The binder covers a patch of helices, strands and loops on a fungal NAD(+) diphosphatase, where aromatic and aliphatic side chains sit among charged groups and exposed backbone.

Target sequence: MIAAVVSADGQRILLGRQSRWAPHLYSALAGFLEPGESLEEAVRREVWEEAGVRVGRVVVHSTQPWPYPASLMIGAVAQALPGDGESISLNDKELESARWFTLEEVRAALARAPGALGAPPPDDYQEGSLRVPPPQAIANRLMAAVVEGFLTTGSAKI

The starting design, a three-helix minibinder of 63 residues: NRVDEMYDRLIEYLRENFSPEEYREPKRALREFRDSFGEDEPEDEIFRLLMKFAAANLMPARQ

Here is the predicted structure of the unmutated complex.
């Protein structure tokens, strides 16, 4: 699974990075479902383990094949519980940094034409600047869906 | 080893499902990331970190 986690008020996205990633690159949080685990359970567990954030509702955005070891990628949008549930704690060593980014920051980063992944960031990038995965990446699609109102508008209102 | 098997499977997936223009940068980025690990790092950690890097940043959304 890969999950874009929004804040309780829906106005921020939780993004993280590992130390080996290109400078300023942040993305949605990814992990594996364990045997007998639901999608919601996996998202809540992985996000808590990596970022200390407590997730409430989880909504499937999209699915696609995945080559190894699991054969299915599930893209989800999830929402943090309010108050202490939004507090970030990097208790394991997996993430170097995790932050709440505003929808405006994410929208601006999505609108930039990033160079090749691994290229130096543009000269105007500073500490705290946001770089996102390429437009074709699953995580880019999830961030775009969130800034366009996916979770707040509901994709399946019948 | 598990890391090499995973890397080979990810490369094969990219080649089978995407055009050369689509997978060239993901392929290079994946190789560079795999090569960034030191000899003393546990294989299980390399496996998890490499997989999460690929999932989070590289794998294209299917159309």
């Amino acid at each position: 699974m890969i999950a874009a986690v929004v804040s309780a008020d829906g106005q921020r996205i939780l993004l993280g990075r590992q130390s080996r990633w290109a400078p300023h690159l942040y993305s949605a949080l990814a992990g594996f479902l364990e045997p007998g685990e639901s999608l919601e359970e996996a998202v809540r567990r992985e996000v808590w383990e990596e970022a200390g954030v407590r997730v409430g509702r989880v909504v499937v955005h999209s699915t696609q094949p995945w080559p190894y070891p699991a054969s299915l990628m599930i893209g989800a949008v999830a929402q943090a519980l309010p108050g202490d549930g939004e507090s970030i704690s990097l208790n394991d060593k997996e993430l170097e940094s995790a932050r709440w980014f505003t929808l405006e920051e994410v929208r601006a980063a999505l609108a930039r034409a990033p160079g090749a992944l691994g290229a130096p960031p543009p000269d105007d990038y500073q500490e705290g600047s946001l770089r996102v995965p390429p437009p074709q990446a699953i995580a880019n699609r999830l961030m775009a869906a969130v800034v366009e109102g996916f979770l707040t508008t509901g994709s399946a209102k019948i | 080893n598990r890391v090499d098997e995973m890397y080979d499977r990810l490369i094969e997936y990219l080649r089978e499902n995407f055009s050369p223009e689509e997978y060239r940068e993901p392929k290079r980025a994946l190789r560079e990331f795999r090569d960034s690990f030191g000899e003393d790092e546990p294989e299980d950690e390399i496996f998890r970190l490499l997989m999460k890097f690929a999932a989070a940043n590289l794998m294209p959304a299917r159309q």

All structures and binding effects here are computed from modelled interfaces, and none is measured. Each candidate adds mutations to the running best binder, initially the starting design. Target residues are labelled as such; all others belong to the binder.

Compare Glu25→Gly/Pro26→Asn/Ala56→Gln with the running best: which binds the target more tightly?

Prediction: The candidate, which becomes the running best. In helix 2, Gly25 and Asn26 form hydrogen bonds with the target backbone at Gly115, Leu117 and Gly118. In helix 3, Gln56 reaches the backbone of target Ala28. Amide side chains suit exposed backbone, though no single mutation can take the credit.

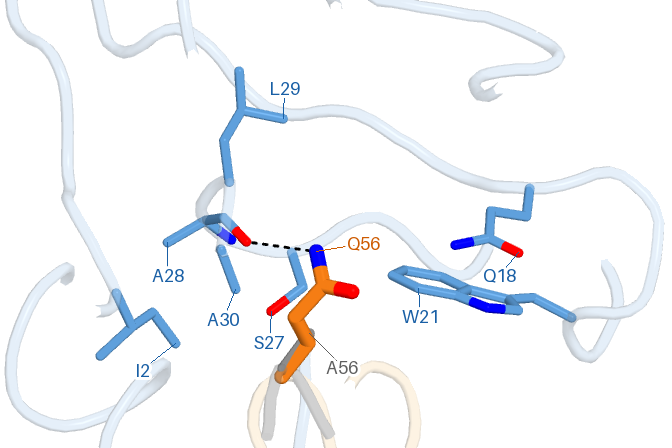
Ala56→Gln near target Trp21, Ala28 and Ala30, with the old side chain gray, the new one orange and target residues blue. Each close-up shows one of several predicted models, with close polar atoms joined by dashes; a bond that most other predictions lack is treated as absent in the text.

Would Ser36→Val/Arg48→Ile change binding?

Prediction: Yes, it becomes far weaker. Val36 in helix 2 cannot keep serine's hydrogen bond to target Arg20, and Ile48 in helix 3 gives up the salt bridge to target Glu94. Hydrocarbon seems a poor partner for these charges.

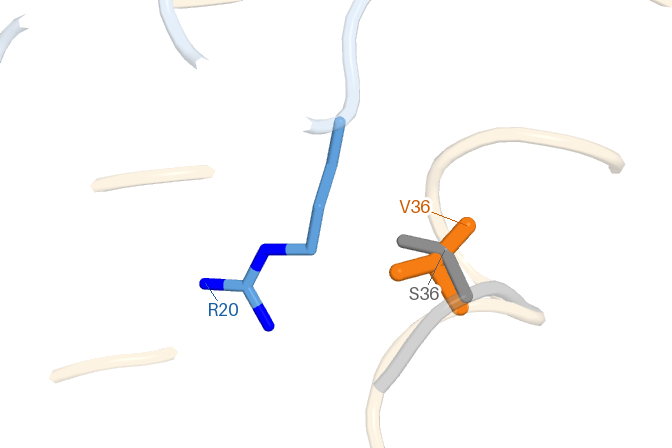
Ser36→Val beside target Arg20.

Is Glu5→Gln/Lys52→Val/Phe53→Met affinity-enhancing, affinity-reducing or neutral?

Prediction: Strongly affinity-reducing. Gln5 gains a hydrogen bond to target Tyr68, and Met53 still meets target Trp21. The likelier cost is in helix 3 at Val52, which loses lysine's salt bridges to target Glu50 and Glu94.

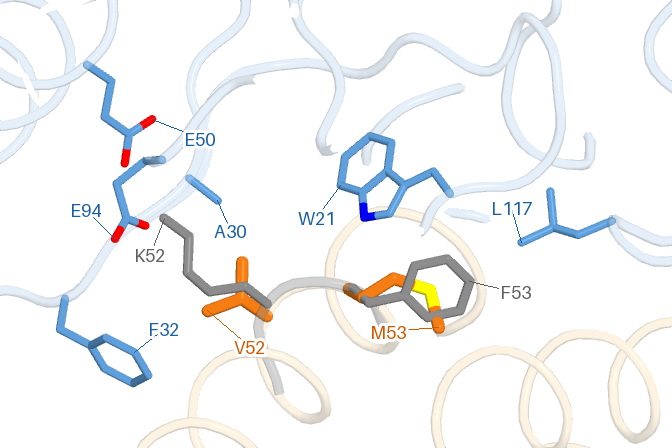
Lys52→Val/Phe53→Met near target Trp21, Glu50 and Glu94.

How does Glu22→Lys/Leu58→Gln bind compared with the running best?

Prediction: Far more weakly. The candidate cannot be placed reliably, so its contacts are unknown. It reverses the charge of Glu22, which hydrogen-bonds to target Gln136, and replaces the leucine resting against target Leu117 with a polar residue.

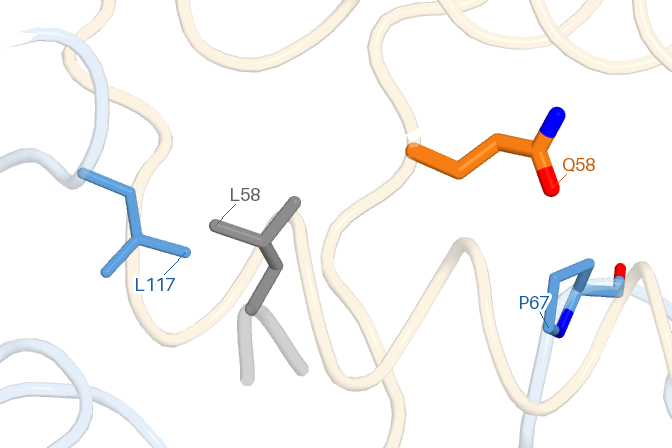
Leu58→Gln laid onto the earlier design's pose, near target Pro67 and Leu117.

Which direction does binding move with Phe33→Trp/Leu58→Ile/Met59→Val?

Prediction: Downward. Trp33 loses touch with target Trp21, while Ile58 stays against target Leu117. In the tail after helix 3, Val59 gains target Pro67 but no longer reaches target Gln64 or Met73. All remain hydrophobic, suggesting a problem of shape.

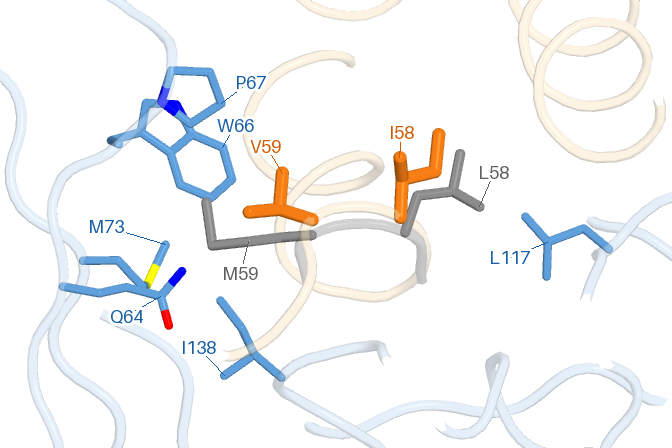
Leu58→Ile/Met59→Val near target Trp66, Met73 and Leu117.

Which binds more tightly, Glu22→Tyr/Ala61→Ser or the running best?

Prediction: The running best. Tyr22 spreads across the target's loops, trading a hydrogen bond with target Gln136 for one with the backbone of target Pro114. Ser61 loses contact with target Ile138. The broader footprint apparently does not repay those losses.

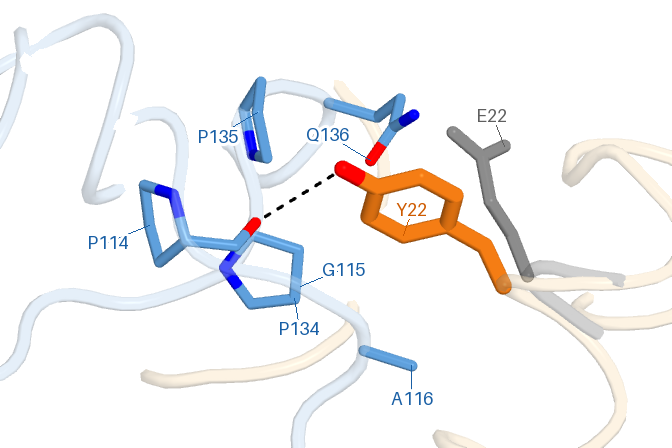
Glu22→Tyr among target Pro114, Pro134 and Gln136.

Would Arg28→Tyr/Phe33→Thr/Arg62→Leu bind any differently?

Prediction: Yes, more weakly. Position 28 stays peripheral, and Leu62 keeps the backbone hydrogen bond to target Gln64. The clearest loss is the Phe33 ring, which lies against target Arg20 and Trp21; threonine is probably too small to replace it.

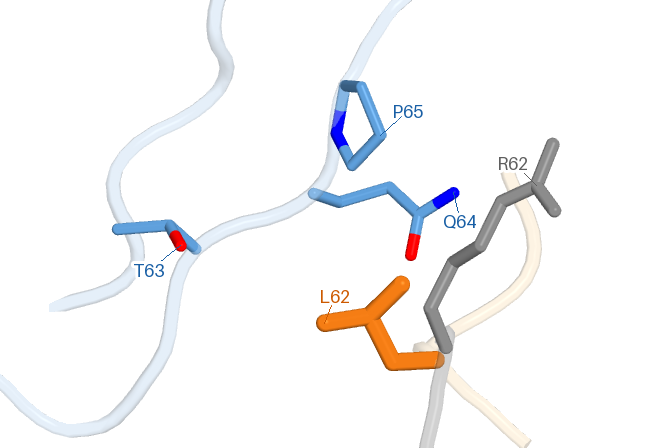
Arg62→Leu beside target Gln64 and Pro65.

Does Glu5→Ala/Arg48→Gln enhance affinity, reduce it or leave it alone?

Prediction: It reduces affinity. Position 5 only grazes target Tyr68 either way. Neutral Gln48 loses both the salt bridge to target Glu94 and the contact with target Phe32, again suggesting a need for a long, positive side chain.

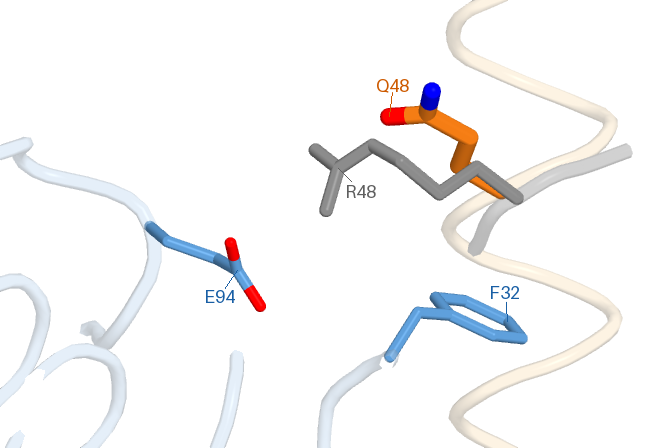
Arg48→Gln near target Phe32 and Glu94.

How does Ala29→Gly/Leu49→Ile compare with the running best?

Prediction: It binds more weakly. Gly29 lacks the methyl group that rests on target Leu117, and glycine may also loosen helix 2. Position 49 remains at the fringe of the interface.

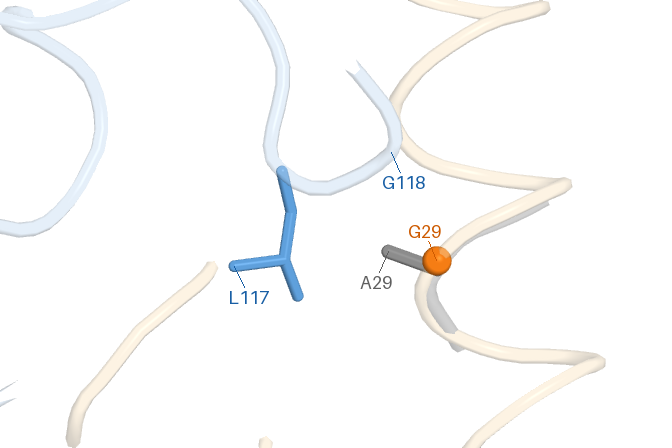
Ala29→Gly beside target Leu117 and Gly118.

Which way does Phe18→Tyr/Glu22→Gln/Gln56→Ala move binding?

Prediction: It stays about flat, and the running best is retained. Tyr18 and Gln22 preserve the contacts with target Gln136. Ala56 gives up the hydrogen bond to target Ala28, so that bond looks dispensable, unless the other changes compensate.

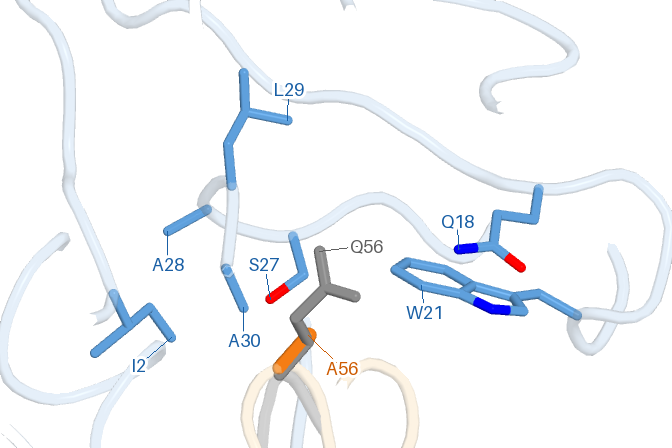
Gln56→Ala near target Trp21, Ser27 and Ala28.

Compare Phe18→Tyr/Asn57→Phe/Pro60→Ala with the running best: which binds more tightly?

Prediction: The candidate, and its mutations carry forward. Near the end of helix 3, Phe57 keeps asparagine's contacts with target Trp21 and Leu25 and adds target Tyr26, Ser27, Leu117 and Pro133. Filling this largely hydrophobic pocket plausibly drives the gain, since Tyr18 keeps the same partner and Ala60 loses a backbone hydrogen bond to target Gln64.

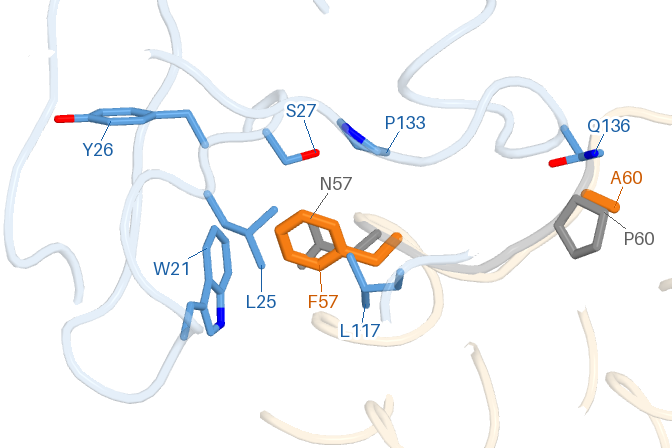
Asn57→Phe/Pro60→Ala near target Trp21, Leu25, Leu117 and Pro133.

Would Tyr18→Met/Phe37→Leu/Arg62→Lys alter binding?

Prediction: Yes, it becomes far weaker. Of these loop residues, Leu37 and Lys62 keep their partners, but Met18 leaves target Gln136. Elsewhere, hydrogen bonds to target Gly118 and the Glu41 salt bridge to target Arg20 disappear, so the damage may be partly indirect.

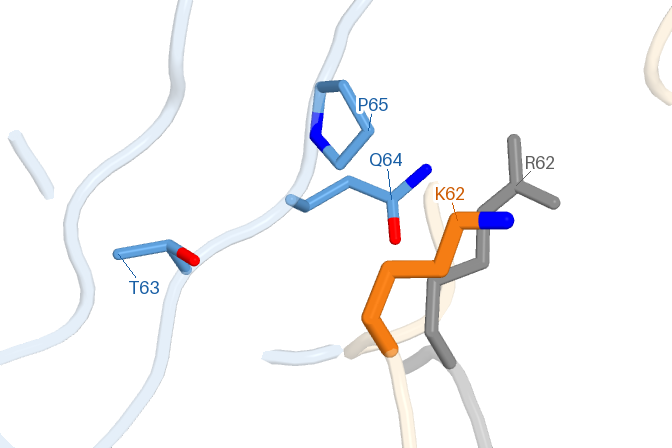
Arg62→Lys beside target Gln64 and Pro65.

Is Ala55→Met/Met59→Glu/Ala60→Met affinity-enhancing, affinity-reducing or neutral?

Prediction: Strongly affinity-reducing. Glu59 abandons target Trp66 and Pro67 and the backbone hydrogen bond to target Ile138, probably because a charge fits poorly on that nonpolar surface. Met55 keeps alanine's partners and Met60 reaches target Trp66, without rescuing the candidate.

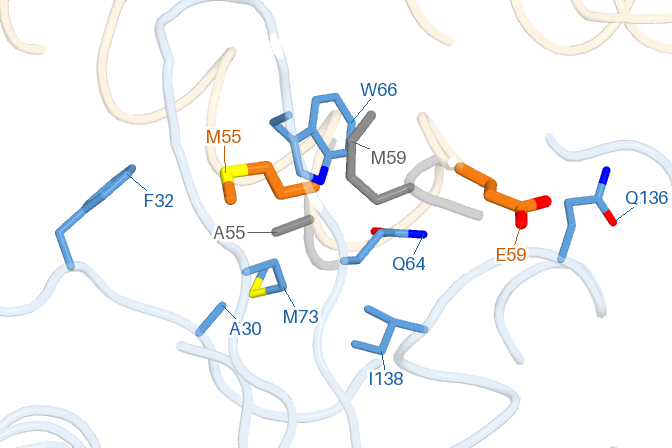
Ala55→Met/Met59→Glu near target Trp66, Met73 and Ile138.

How does Ala29→Met/Met59→Arg/Arg62→Gly bind relative to the running best?

Prediction: Far more weakly. Arg59 loses the same contacts as glutamate, suggesting that neither charge belongs here. Gly62 also lets go of target Gln64 and Pro65, although Met29 touches more of the target than alanine does.

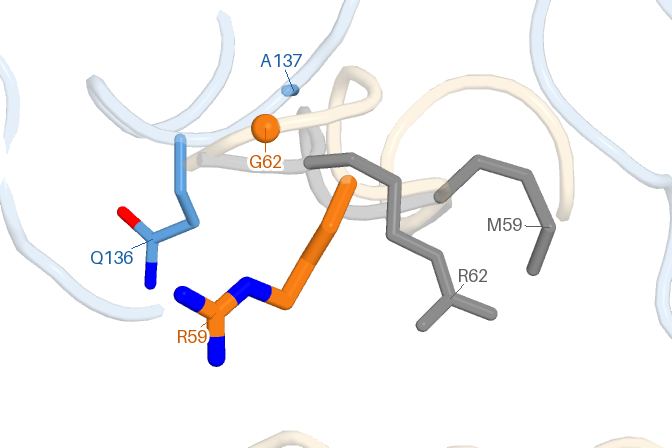
Met59→Arg/Arg62→Gly near target Gln136 and Ala137, with the old binder laid onto the new pose.

Where does binding go with Glu22→His/Asn26→Phe/Lys52→Asn?

Prediction: Sharply downward. His22 loses the hydrogen bond to target Gln136, Phe26 the one to the backbone of target Leu117, and Asn52 the salt bridges to target Glu50 and Glu94. Any of these could contribute.

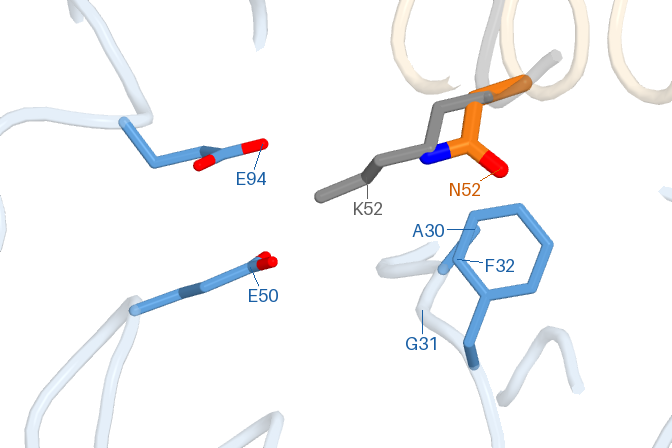
Lys52→Asn near target Ala30, Glu50 and Glu94.

Which binds more tightly, Glu22→Ala/Asn26→Asp/Glu41→Ser or the running best?

Prediction: The running best, by a wide margin. No trustworthy arrangement emerges for the candidate, so any explanation is tentative. The mutations remove groups that bond to target Gln136, Leu117 and Arg20, respectively.

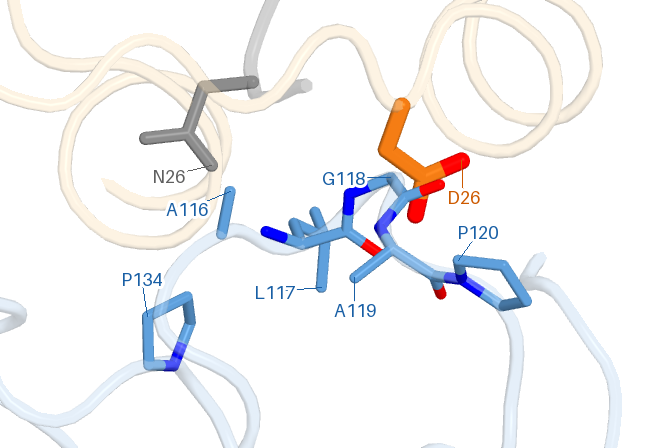
Asn26→Asp laid onto the earlier design's pose, near target Ala116 and Leu117.

Would Met6→Leu/Leu49→Tyr/Lys52→Ser bind any differently?

Prediction: Yes, far more weakly. Leu6 still meets target Tyr68, and position 49 stays marginal. Ser52, short and uncharged, holds none of lysine's contacts, and Arg48 also loses its salt bridge to target Glu94. Leaving that acidic patch unpaired is the likely cost.

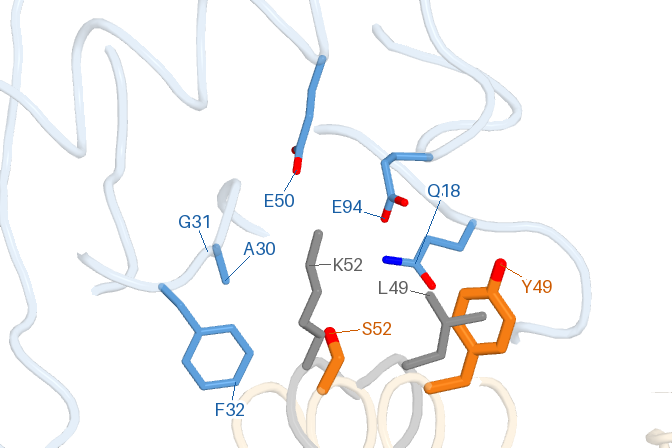
Leu49→Tyr/Lys52→Ser near target Gln18, Glu50 and Glu94.

Is Glu5→Arg/Met59→Ile affinity-enhancing, affinity-reducing or neutral?

Prediction: Affinity-enhancing, and both mutations are kept. Arg5 in helix 1 loses the hydrogen bond to target Tyr68, while Ile59 retains methionine's contacts with target Trp66, Pro67 and Ile138. The contacts do not explain the gain, though the less flexible isoleucine may settle into place more easily.

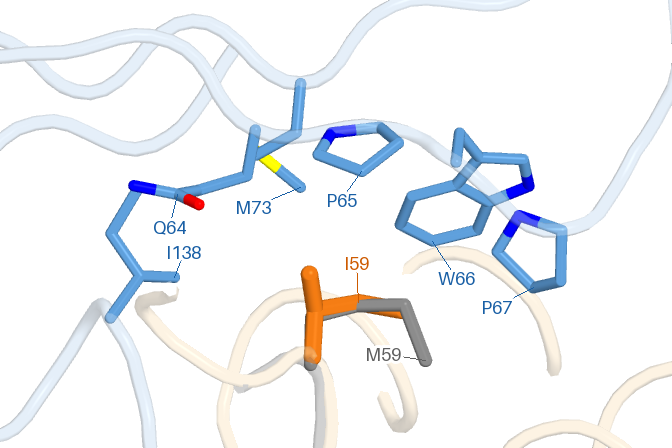
Met59→Ile among target Trp66, Pro67 and Ile138.

That candidate is the overall best. It carries Glu5→Arg/Phe18→Tyr/Glu25→Gly/Pro26→Asn/Ala56→Gln/Asn57→Phe/Met59→Ile/Pro60→Ala and is predicted to bind far better than the starting design, with a confidently modelled interface.

Final sequence: NRVDRMYDRLIEYLRENYSPEEYRGNKRALREFRDSFGEDEPEDEIFRLLMKFAAQFLIAARQ

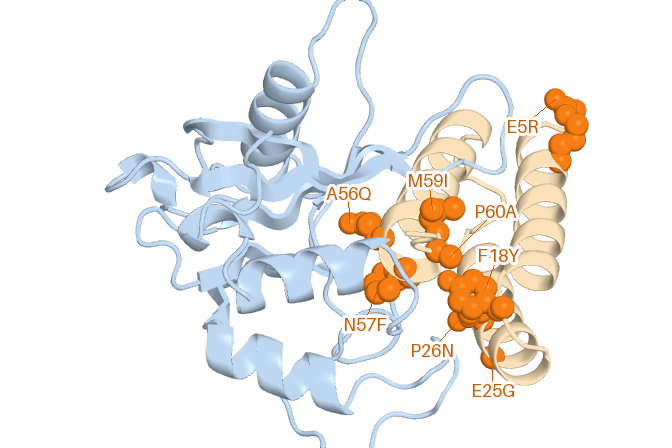
The final complex, with the target pale blue, the binder pale orange and side chains that differ from the start as orange spheres.

For this target, the predictions favor long, positive side chains on helix 3: Arg48 facing target Glu94, and Lys52 between target Glu50 and Glu94. They also favor well-fitted hydrophobic groups, with Phe57 in the pocket by target Trp21 and Leu117, Phe33 against target Arg20 and Trp21, and isoleucine or methionine at 59 against target Trp66. Along helix 2, the preferred designs pair Gly25 and Asn26 with the target's loop backbone, rest Ala29 on target Leu117, and offer glutamate or glutamine at 22 to target Gln136.

Because the mutations come in groups, these assignments are inferences. The clearest patterns to avoid are removing the positive charge at 48 or 52, putting either charge at 59, and giving up the hydrogen-bonding side chains at 22 and 26.